The starting design is an antibody Fv set against an XRE family transcriptional regulator from Labedella, or possibly one domain of it. Every structure and binding effect described here comes from a model, and none is an experimental result.

Target sequence: MGHLEQSWSEAVAATIRAELARRRIRAGTLASVLGLGRTATYDRVNGVVPFDTSELLLVAEHLGMSVEDLVRDAGGRAR

Starting design: VH: QVQLKESGPGLVAPSQSLSITCTVSGLSLTKYRMNWVRQPPGKGLEWLGMIRRDGATSYNSTLKSRLSISKDNSKSQIFLKMNSLQTIDDARYYCVRTSRGPISFSYWGQGTLVTVSA VL: QAVVTQESALTTSPGETVTLTCRSSTGDVADSYIVNWVQEKPDHLFTGLIGAEGRRVPGVPARFSGSLIGDKAALTITGAQTEDEAIYFCALIYKFRAVFGGGTKLTVL

Here is the predicted structure of the unmutated complex.
Amino acid sequence: MGHLEQSWSEAVAATIRAELARRRIRAGTLASVLGLGRTATYDRVNGVVPFDTSELLLVAEHLGMSVEDLVRDAGGRAR
Amino acid sequence: QVQLKESGPGLVAPSQSLSITCTVSGLSLTKYRMNWVRQPPGKGLEWLGMIRRDGATSYNSTLKSRLSISKDNSKSQIFLKMNSLQTIDDARYYCVRTSRGPISFSYWGQGTLVTVSA
Amino acid sequence: QAVVTQESALTTSPGETVTLTCRSSTGDVADSYIVNWVQEKPDHLFTGLIGAEGRRVPGVPARFSGSLIGDKAALTITGAQTEDEAIYFCALIYKFRAVFGGGTKLTVL
């Protein structure tokens, strides 16, 4: 099962989707805070393209979370 | 208690530069995004730009070539500089805090009036 | 760049429900825009009312609510009060940039 790296990227995306839903934030609004087009935004939200560290900071800010907590929650999900 | 206070020159000669300082108390600039917004007399609001917690900036696309926003976290100050002023730049200039979390223009300064005249 | 359109003026009465709208020239507001609502009272007193996703700014009365209706953003005042007479601006945020609407003058008679 050689999916640990894919599992991490997918766990990050899944964590972000869960937080968006919990907070009733439309996923499309991440385009506004990442400076990306719609397709590029949904590629990240759906786990097709990983968020980079700068993008994680912006997402965490939009969610009202620290990057540390976001990454910690994703780490829990990947295991 | 959060307070935002703009301080500017009042009167500026045409073609000169504008410098406005927003002094902030009751919060840390390392934790909040800050905006500049202006209102020309008798008109609506025009967003000028934003400075993020890490110092990165975004500007109104039509004004970008004339604008510079910066800050000094240790002095709790945000700065607006605008070059090549003309009478169309007459306005009250506001410093505005964006909330932590999802973007909200939650708290506004009282604004400072700038008039461009010879 | 987008033109953001609001009603120029609306009139309501105390106790009535009134809805202000905000639309973009370049697209469906419900798609990707973050919407904010701001109130202006005399003299140049600006306060945030509604932030992203309909969130009221702390201290804003519960009669103010933000929503998306069709391709527009909406600010609804349920049971308008005389002190709600003001100018209301929407702001649409996309890709780190914001554009304000022209503002709606609300009269409460």
């Amino acid at each position: 099962m050689g999916h640990l790296e894919q599992s991490w990227s997918e766990a990050v995306a899944a964590t972000i989707r869960a937080e968006l839903a919990r907070r009733r934030i439309r996923a499309g609004t991440l385009a506004s805070v990442l400076g990306l087009g719609r397709t590029a935004t949904y590629d990240r939200v759906n786990g097709v393209v990983p968020f980079d560290t700068s993008e994680l900071l912006l997402v965490a800010e939009h969610l009202g979370m620290s990057v540390e907590d976001l990454v910690r929650d994703a780490g829990g999900r990947a295991r | 208690q959060v307070q935002l206070k703009e301080s500017g020159p009042g009167l500026v000669a045409p073609s000169q530069s504008l410098s406005i300082t927003c002094t902030v108390s009751g919060l840390s600039l390392t934790k909040y995004r800050m905006n500049w917004v202006r209102q020309p007399p008798g008109k609506g609001l025009e967003w000028l730009g934003m400075i993020r917690r890490d110092g990165a900036t975004s500007y109104n696309s039509t004004l970008k070539s004339r604008l510079s926003i910066s800050k000094d976290n240790s002095k709790s100050q945000i700065f607006l500089k605008m070059n090549s002023l003309q009478t169309i730049d007459d306005a009250r200039y506001y410093c505005v805090r964006t909330s932590r979390g999802p973007i909200s223009f939650s708290y506004w300064g009282q604004g400072t009036l700038v008039t461009v005249s010879a | 760049q987008a033109v953001v359109t609001q009603e120029s003026a609306l009139t309501t009465s105390p106790g009535e429900t009134v809805t202000l709208t905000c639309r973009s020239s370049t697209g469906d507001v419900a798609d990707s825009y973050i919407v904010n609502w701001v109130q202006e009272k005399p003299d140049h007193l600006f306060t945030g009312l509604i932030g992203a996703e309909g969130r009221r700014v702390p201290g804003v009365p519960a009669r103010f609510s933000g929503s998306l209706i069709g391709d527009k953003a909406a600010l609804t005042i349920t049971g308008a009060q005389t002190e709600d007479e003001a100018i209301y601006f929407c702001a649409l945020i996309y890709k780190f940039r914001a554009v304000f609407g022209g503002g709606t003058k609300l009269t409460v008679l």

Residues are numbered sequentially along each chain. Heavy-chain Arg33 and Arg53 form salt bridges with the target's helical Glu61, while heavy-chain Pro102 rests on its Ile25 and His62. The light chain spans the target from Arg23 to Arg38, with light-chain Asp31 pairing with Arg38 and light-chain Glu53 with Arg26. Several light-chain residues meet the target's Ser32 through backbone hydrogen bonds.

Light-chain Tyr94, in CDR-L3, only brushes the target's Ala31, Ser32 and Leu36. What does Tyr94Asp do? It is predicted to be harmful. The aspartate keeps just a faint touch on Ser32. Such light contacts explain little, though a negative charge may be unwelcome here.

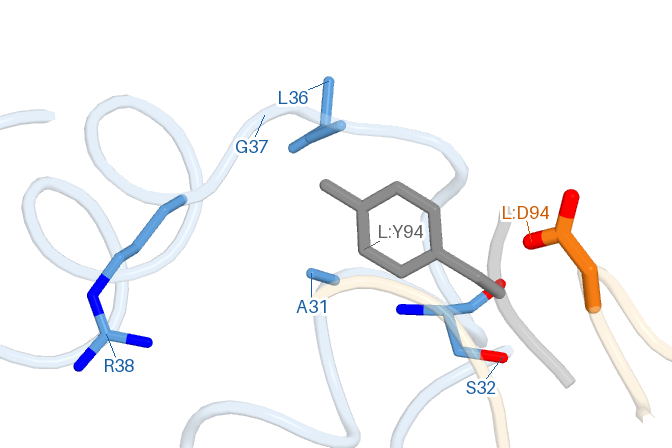
Light-chain Tyr94Asp near the target's Ala31, Ser32 and Leu36, with the old side chain gray, the new one orange and target residues blue. In every panel, a dashed line is a polar contact in that particular model; a bond that most other predictions lack is treated as absent in the text.

How does heavy-chain Gly101Gln fare, where the CDR-H3 glycine grazes the target's Glu61, His62 and Gly64? It comes out far behind in the prediction. The model finds no reliable binding arrangement, perhaps because the loop lacks room for a side chain or needs glycine's backbone freedom.

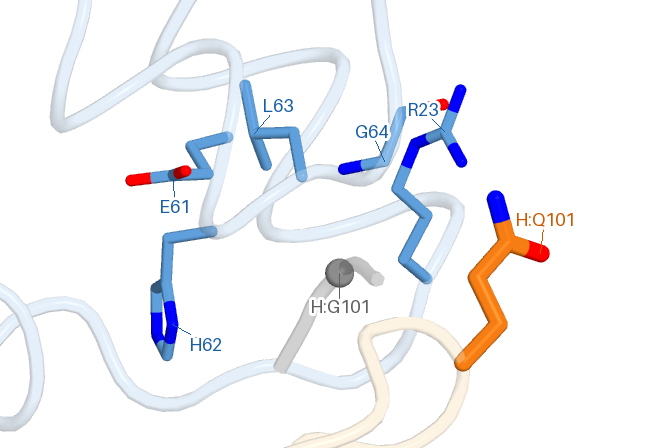
Heavy-chain Gly101Gln laid onto the earlier pose, near the target's Glu61, His62 and Gly64.

Heavy-chain Arg33, in CDR-H1, lies against the target's Glu61 and pairs with its charge. What follows from Arg33His? The replacement is predicted to be very damaging. Histidine makes no lasting contact with the target, probably because it is shorter and mostly uncharged.

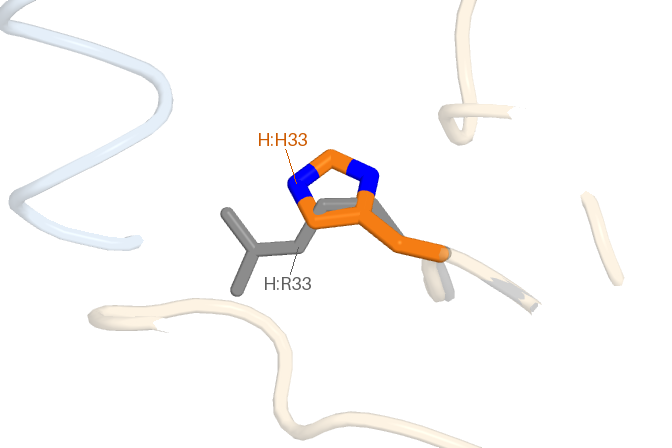
Heavy-chain Arg33His, with the old binder laid onto the new pose and no target residue close enough to draw.

What about light-chain Ile34Asn, at a CDR-L1 position nestled against the target's Thr29, Ser32 and His62? This variant is inferior by the score. Asparagine hydrogen-bonds to Thr29 and Ser32 but leaves His62, and heavy-chain Asp54 ends up near the like-charged target Glu61. The new hydrogen bonds apparently do not repay the lost nonpolar packing and the charge repulsion.

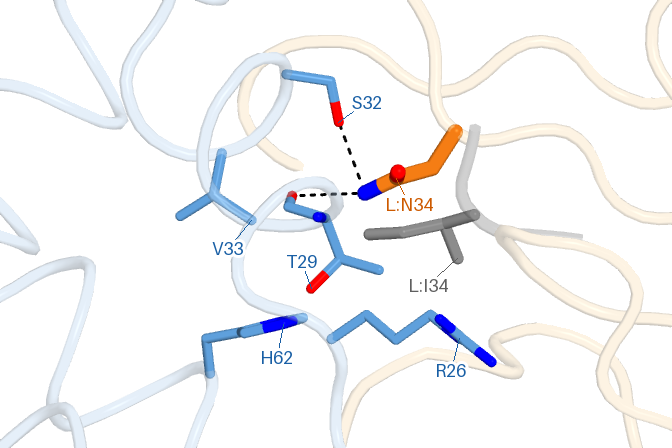
Light-chain Ile34Asn among the target's Thr29, Ser32 and His62.

Light-chain Ile93, in CDR-L3, shares a backbone hydrogen bond with the target's Ser32. Where does Ile93Val land? It comes out behind in the prediction. The bond survives, and heavy-chain Arg53 even gains bonds to the backbone of the target's Ala60 and Met65, so the contacts do not explain the setback.

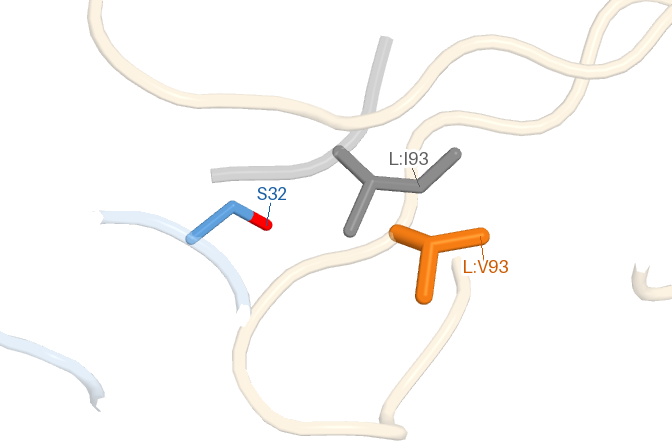
Light-chain Ile93Val beside the target's Ser32.

What happens with heavy-chain Gly101Ser, a smaller addition to the glycine that skims the target's Glu61, His62 and Gly64? It is predicted to be very harmful. Again the complex cannot be placed with confidence. That serine fares like glutamine suggests a need for glycine itself.

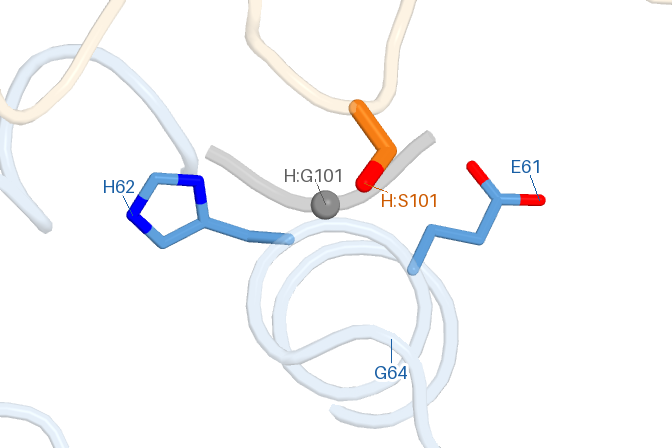
Heavy-chain Gly101Ser near the target's Glu61, His62 and Gly64.

Light-chain Gly54, in CDR-L2, has no consistent contact with the target. What comes of Gly54Pro? It is predicted to be highly advantageous and becomes the best design so far. Proline only grazes the target's Arg24 and Arg26, but the interface shifts around it. Light-chain Arg55 settles on the target's Arg24, and light-chain Asp31 hydrogen-bonds to its Tyr42 and Thr29 backbone, while heavy-chain Arg53 loses its salt bridge. Proline restricts the backbone, so it may hold the loop in a useful shape.

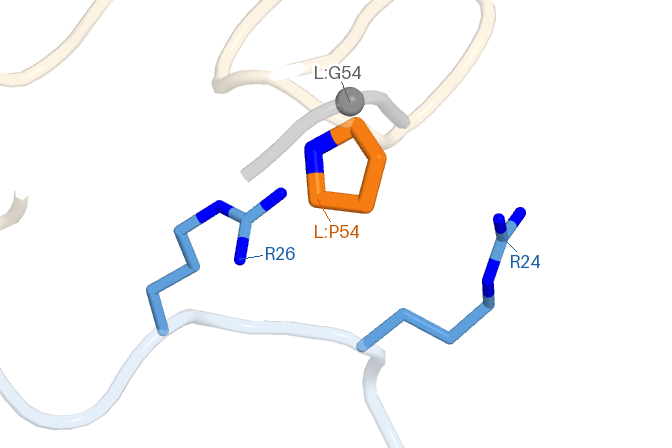
Light-chain Gly54Pro near the target's Arg24 and Arg26, with the old binder laid onto the new pose.

With Pro54 carried forward, light-chain Asp31 in CDR-L1 lies on the target's Gly28, pairs with Arg38 and hydrogen-bonds to Thr29 and Tyr42. How much does Asp31Ser change? It is predicted to be tolerated, about level with the best design so far, and is not kept. Serine only brushes the target's Gly28, Ala31 and Arg38, so the salt bridge seems dispensable in this setting.

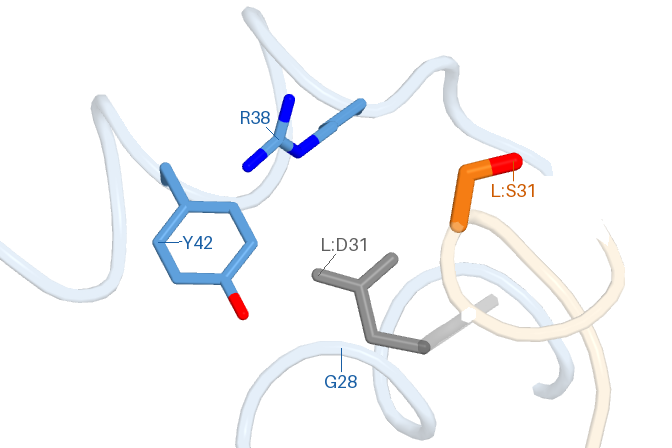
Light-chain Asp31Ser near the target's Gly28, Arg38 and Tyr42.

Light-chain Tyr94 now rests on the target's Ala31 and Ser32. What is the effect of Tyr94Lys? The variant comes out ahead in the prediction and takes over as the best design so far. Lysine merely grazes Ser32, while light-chain Asp31 gains packing on the target's Tyr42 and loses its backbone bond to Thr29. Direct contact does not explain the gain. Given the earlier aspartate result, positive charge may suit this position better than negative.

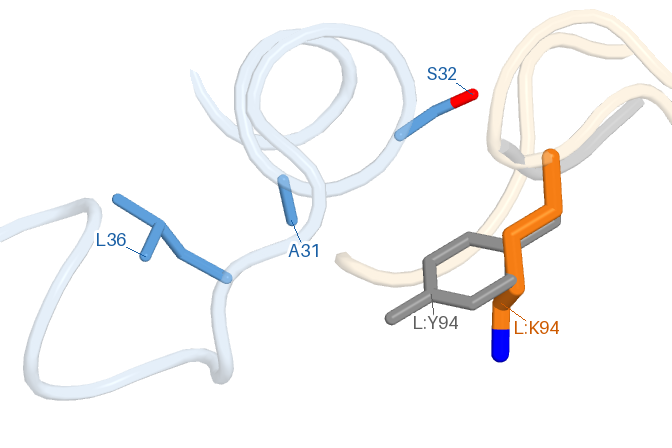
Light-chain Tyr94Lys beside the target's Ala31, Ser32 and Leu36.

In the design carrying Pro54 and Lys94, light-chain Asp31 fits against the target's Gly28, Arg38 and Tyr42, still with its salt bridge and its bond to the tyrosine. How does Asp31Glu compare? It is inferior by the score. Glutamate barely reaches Gly28 and Arg38, and light-chain Phe96 slips off the target's Leu58. The charge is unchanged, so the extra length is the likely problem.

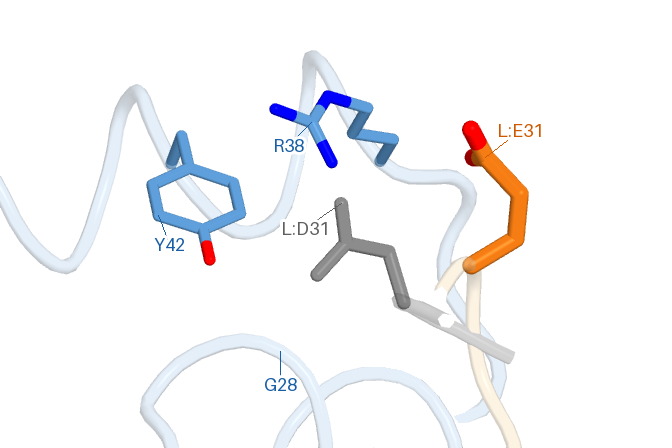
Light-chain Asp31Glu near the target's Gly28, Arg38 and Tyr42.

What does light-chain Phe96Leu bring, where the CDR-L3 ring leans on the target's helical Leu58? It is predicted to be very damaging. No dependable pose emerges. Leucine is also hydrophobic, so the ring's size and flat shape probably matter.

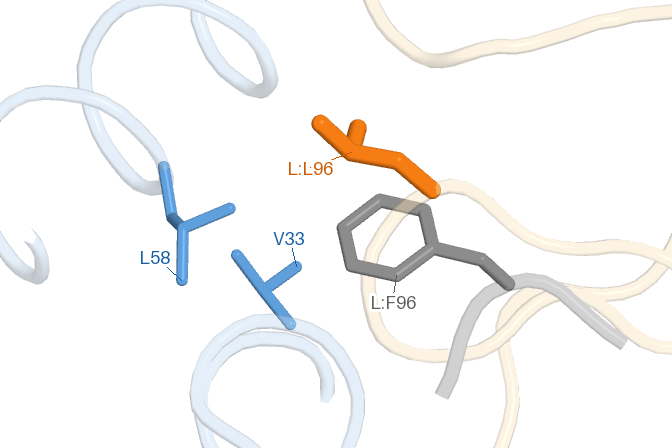
Light-chain Phe96Leu by the target's Val33 and Leu58.

Light-chain Asp31Phe puts a ring in place of the acid that meets the target's Gly28, Arg38 and Tyr42. How does that turn out? It falls far behind in the prediction. Phenylalanine lies on Arg38 without the polar bonds, and light-chain Ile34, Leu68 and Ile93 lose contacts, although the heavy chain gains some around the target's Glu61. The bulk may push the light chain out of position.

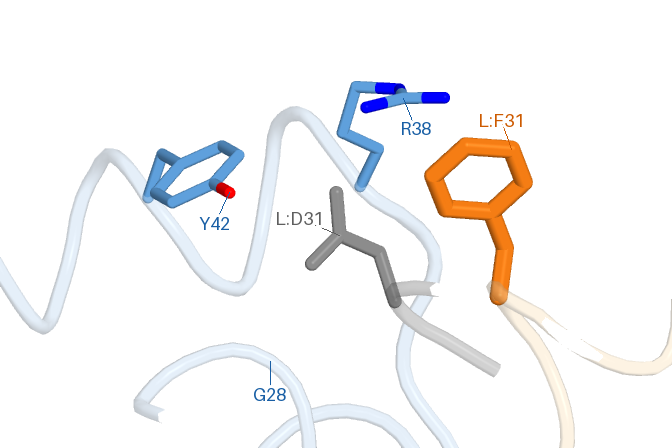
Light-chain Asp31Phe near the target's Gly28, Arg38 and Tyr42.

And heavy-chain Arg33Phe, at the salt bridge to the target's Glu61? This replacement is predicted to be very harmful. The ring touches Glu61 but cannot pair with its charge, and light-chain Asp31 and Arg55 lose some packing. Together with the histidine result, this points to a need for a long, positive side chain.

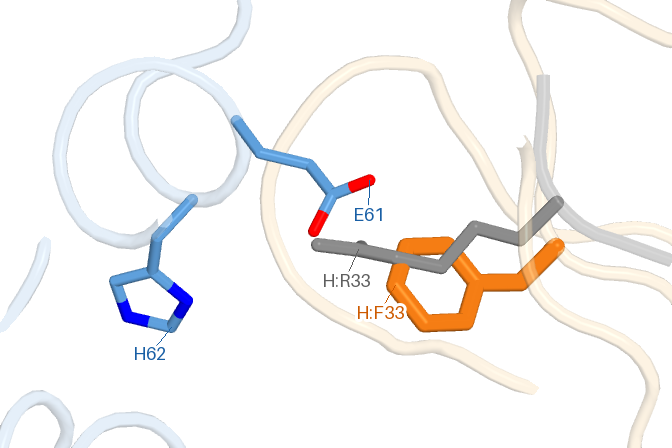
Heavy-chain Arg33Phe beside the target's Glu61 and His62.

Heavy-chain Pro102, in CDR-H3, sits against the target's Ile25 and His62. What does Pro102Asn make of that spot? The variant is far inferior by the score. Its placement on the target becomes uncertain, plausibly because asparagine offers neither proline's nonpolar ring nor its rigid backbone.

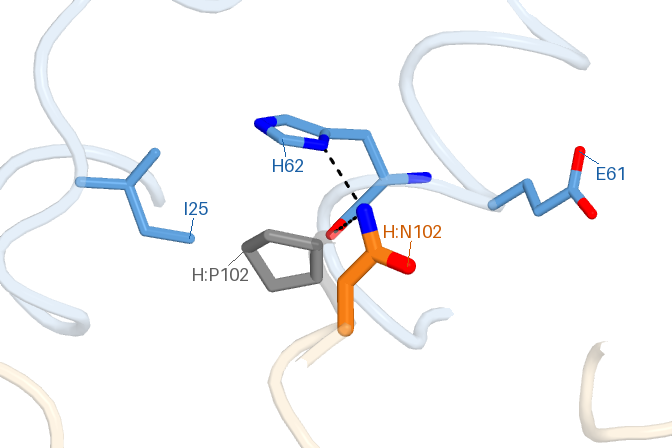
Heavy-chain Pro102Asn near the target's Ile25, Glu61 and His62.

Light-chain Arg55, in CDR-L2, bonds to the backbone of the target's Arg23 and lies along Arg24 and Ile25. What results from Arg55Asn? It comes out far behind in the prediction. Asparagine bonds to the backbone of both Arg23 and Arg24, but the packing is gone, and light-chain Asp31 no longer packs against the target's Tyr42. Arginine's long stem seems to count for more than added hydrogen bonding.

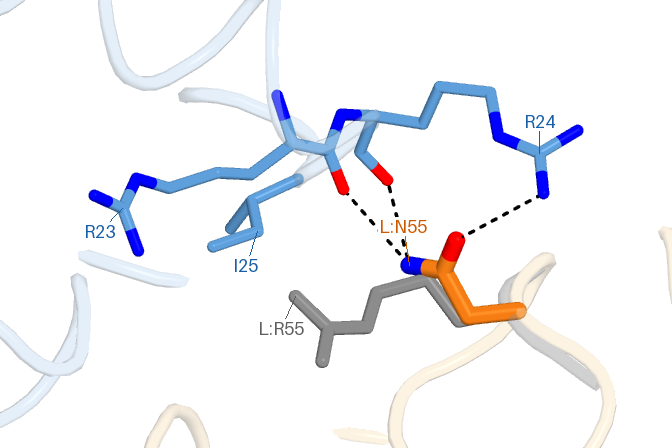
Light-chain Arg55Asn beside the target's Arg23, Arg24 and Ile25.

How does light-chain Asp31Val do in place of the aspartate held by the target's Gly28, Arg38 and Tyr42? It is predicted to be very damaging. The model settles on no trustworthy arrangement. Valine is compact but branched and nonpolar, and since only serine was tolerated here, the site seems to prefer a short, polar residue.

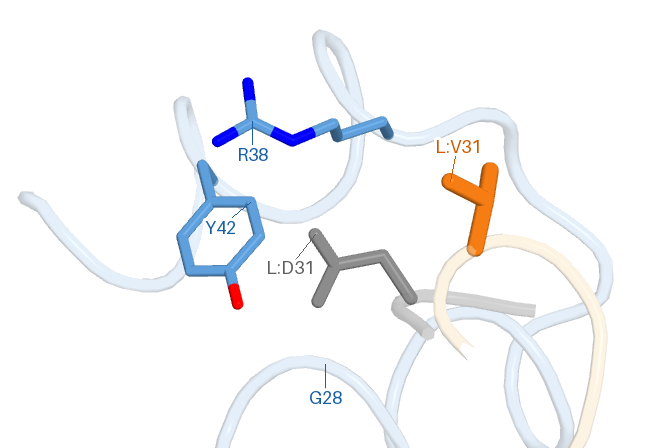
Light-chain Asp31Val laid onto the earlier pose, near the target's Gly28, Arg38 and Tyr42.

The best design overall carries light-chain Gly54Pro/Tyr94Lys. It comes out far ahead of the start in the prediction, with a confidently modelled interface.

Final design: VH: QVQLKESGPGLVAPSQSLSITCTVSGLSLTKYRMNWVRQPPGKGLEWLGMIRRDGATSYNSTLKSRLSISKDNSKSQIFLKMNSLQTIDDARYYCVRTSRGPISFSYWGQGTLVTVSA VL: QAVVTQESALTTSPGETVTLTCRSSTGDVADSYIVNWVQEKPDHLFTGLIGAEPRRVPGVPARFSGSLIGDKAALTITGAQTEDEAIYFCALIKKFRAVFGGGTKLTVL

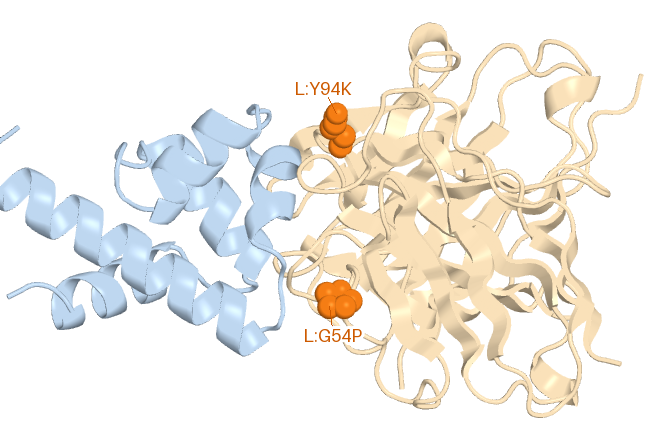
The whole final complex, with the target pale blue, the binder pale orange and the side chains that differ from the start as orange spheres.

Against this target, the predictions favor a long, positive side chain at heavy-chain 33 to meet the target's Glu61, and a short, polar one at light-chain 31 beside its Arg38 and Tyr42. They favor close packing from heavy-chain Pro102 and light-chain Ile34 around the target's His62, from light-chain Phe96 on its Leu58, and from light-chain Arg55 along its Arg24 and Ile25. Light-chain Glu53 and Lys95 keep their bonds to the target's Arg26 and Ser32, but neither was varied.

Positions with little side-chain contact matter too: the predictions prefer glycine at heavy-chain 101, and proline, isoleucine and lysine at light-chain 54, 93 and 94. They disfavor rings at heavy-chain 33, longer or nonpolar residues at light-chain 31, aspartate at light-chain 94, and trading snug packing for extra hydrogen bonds.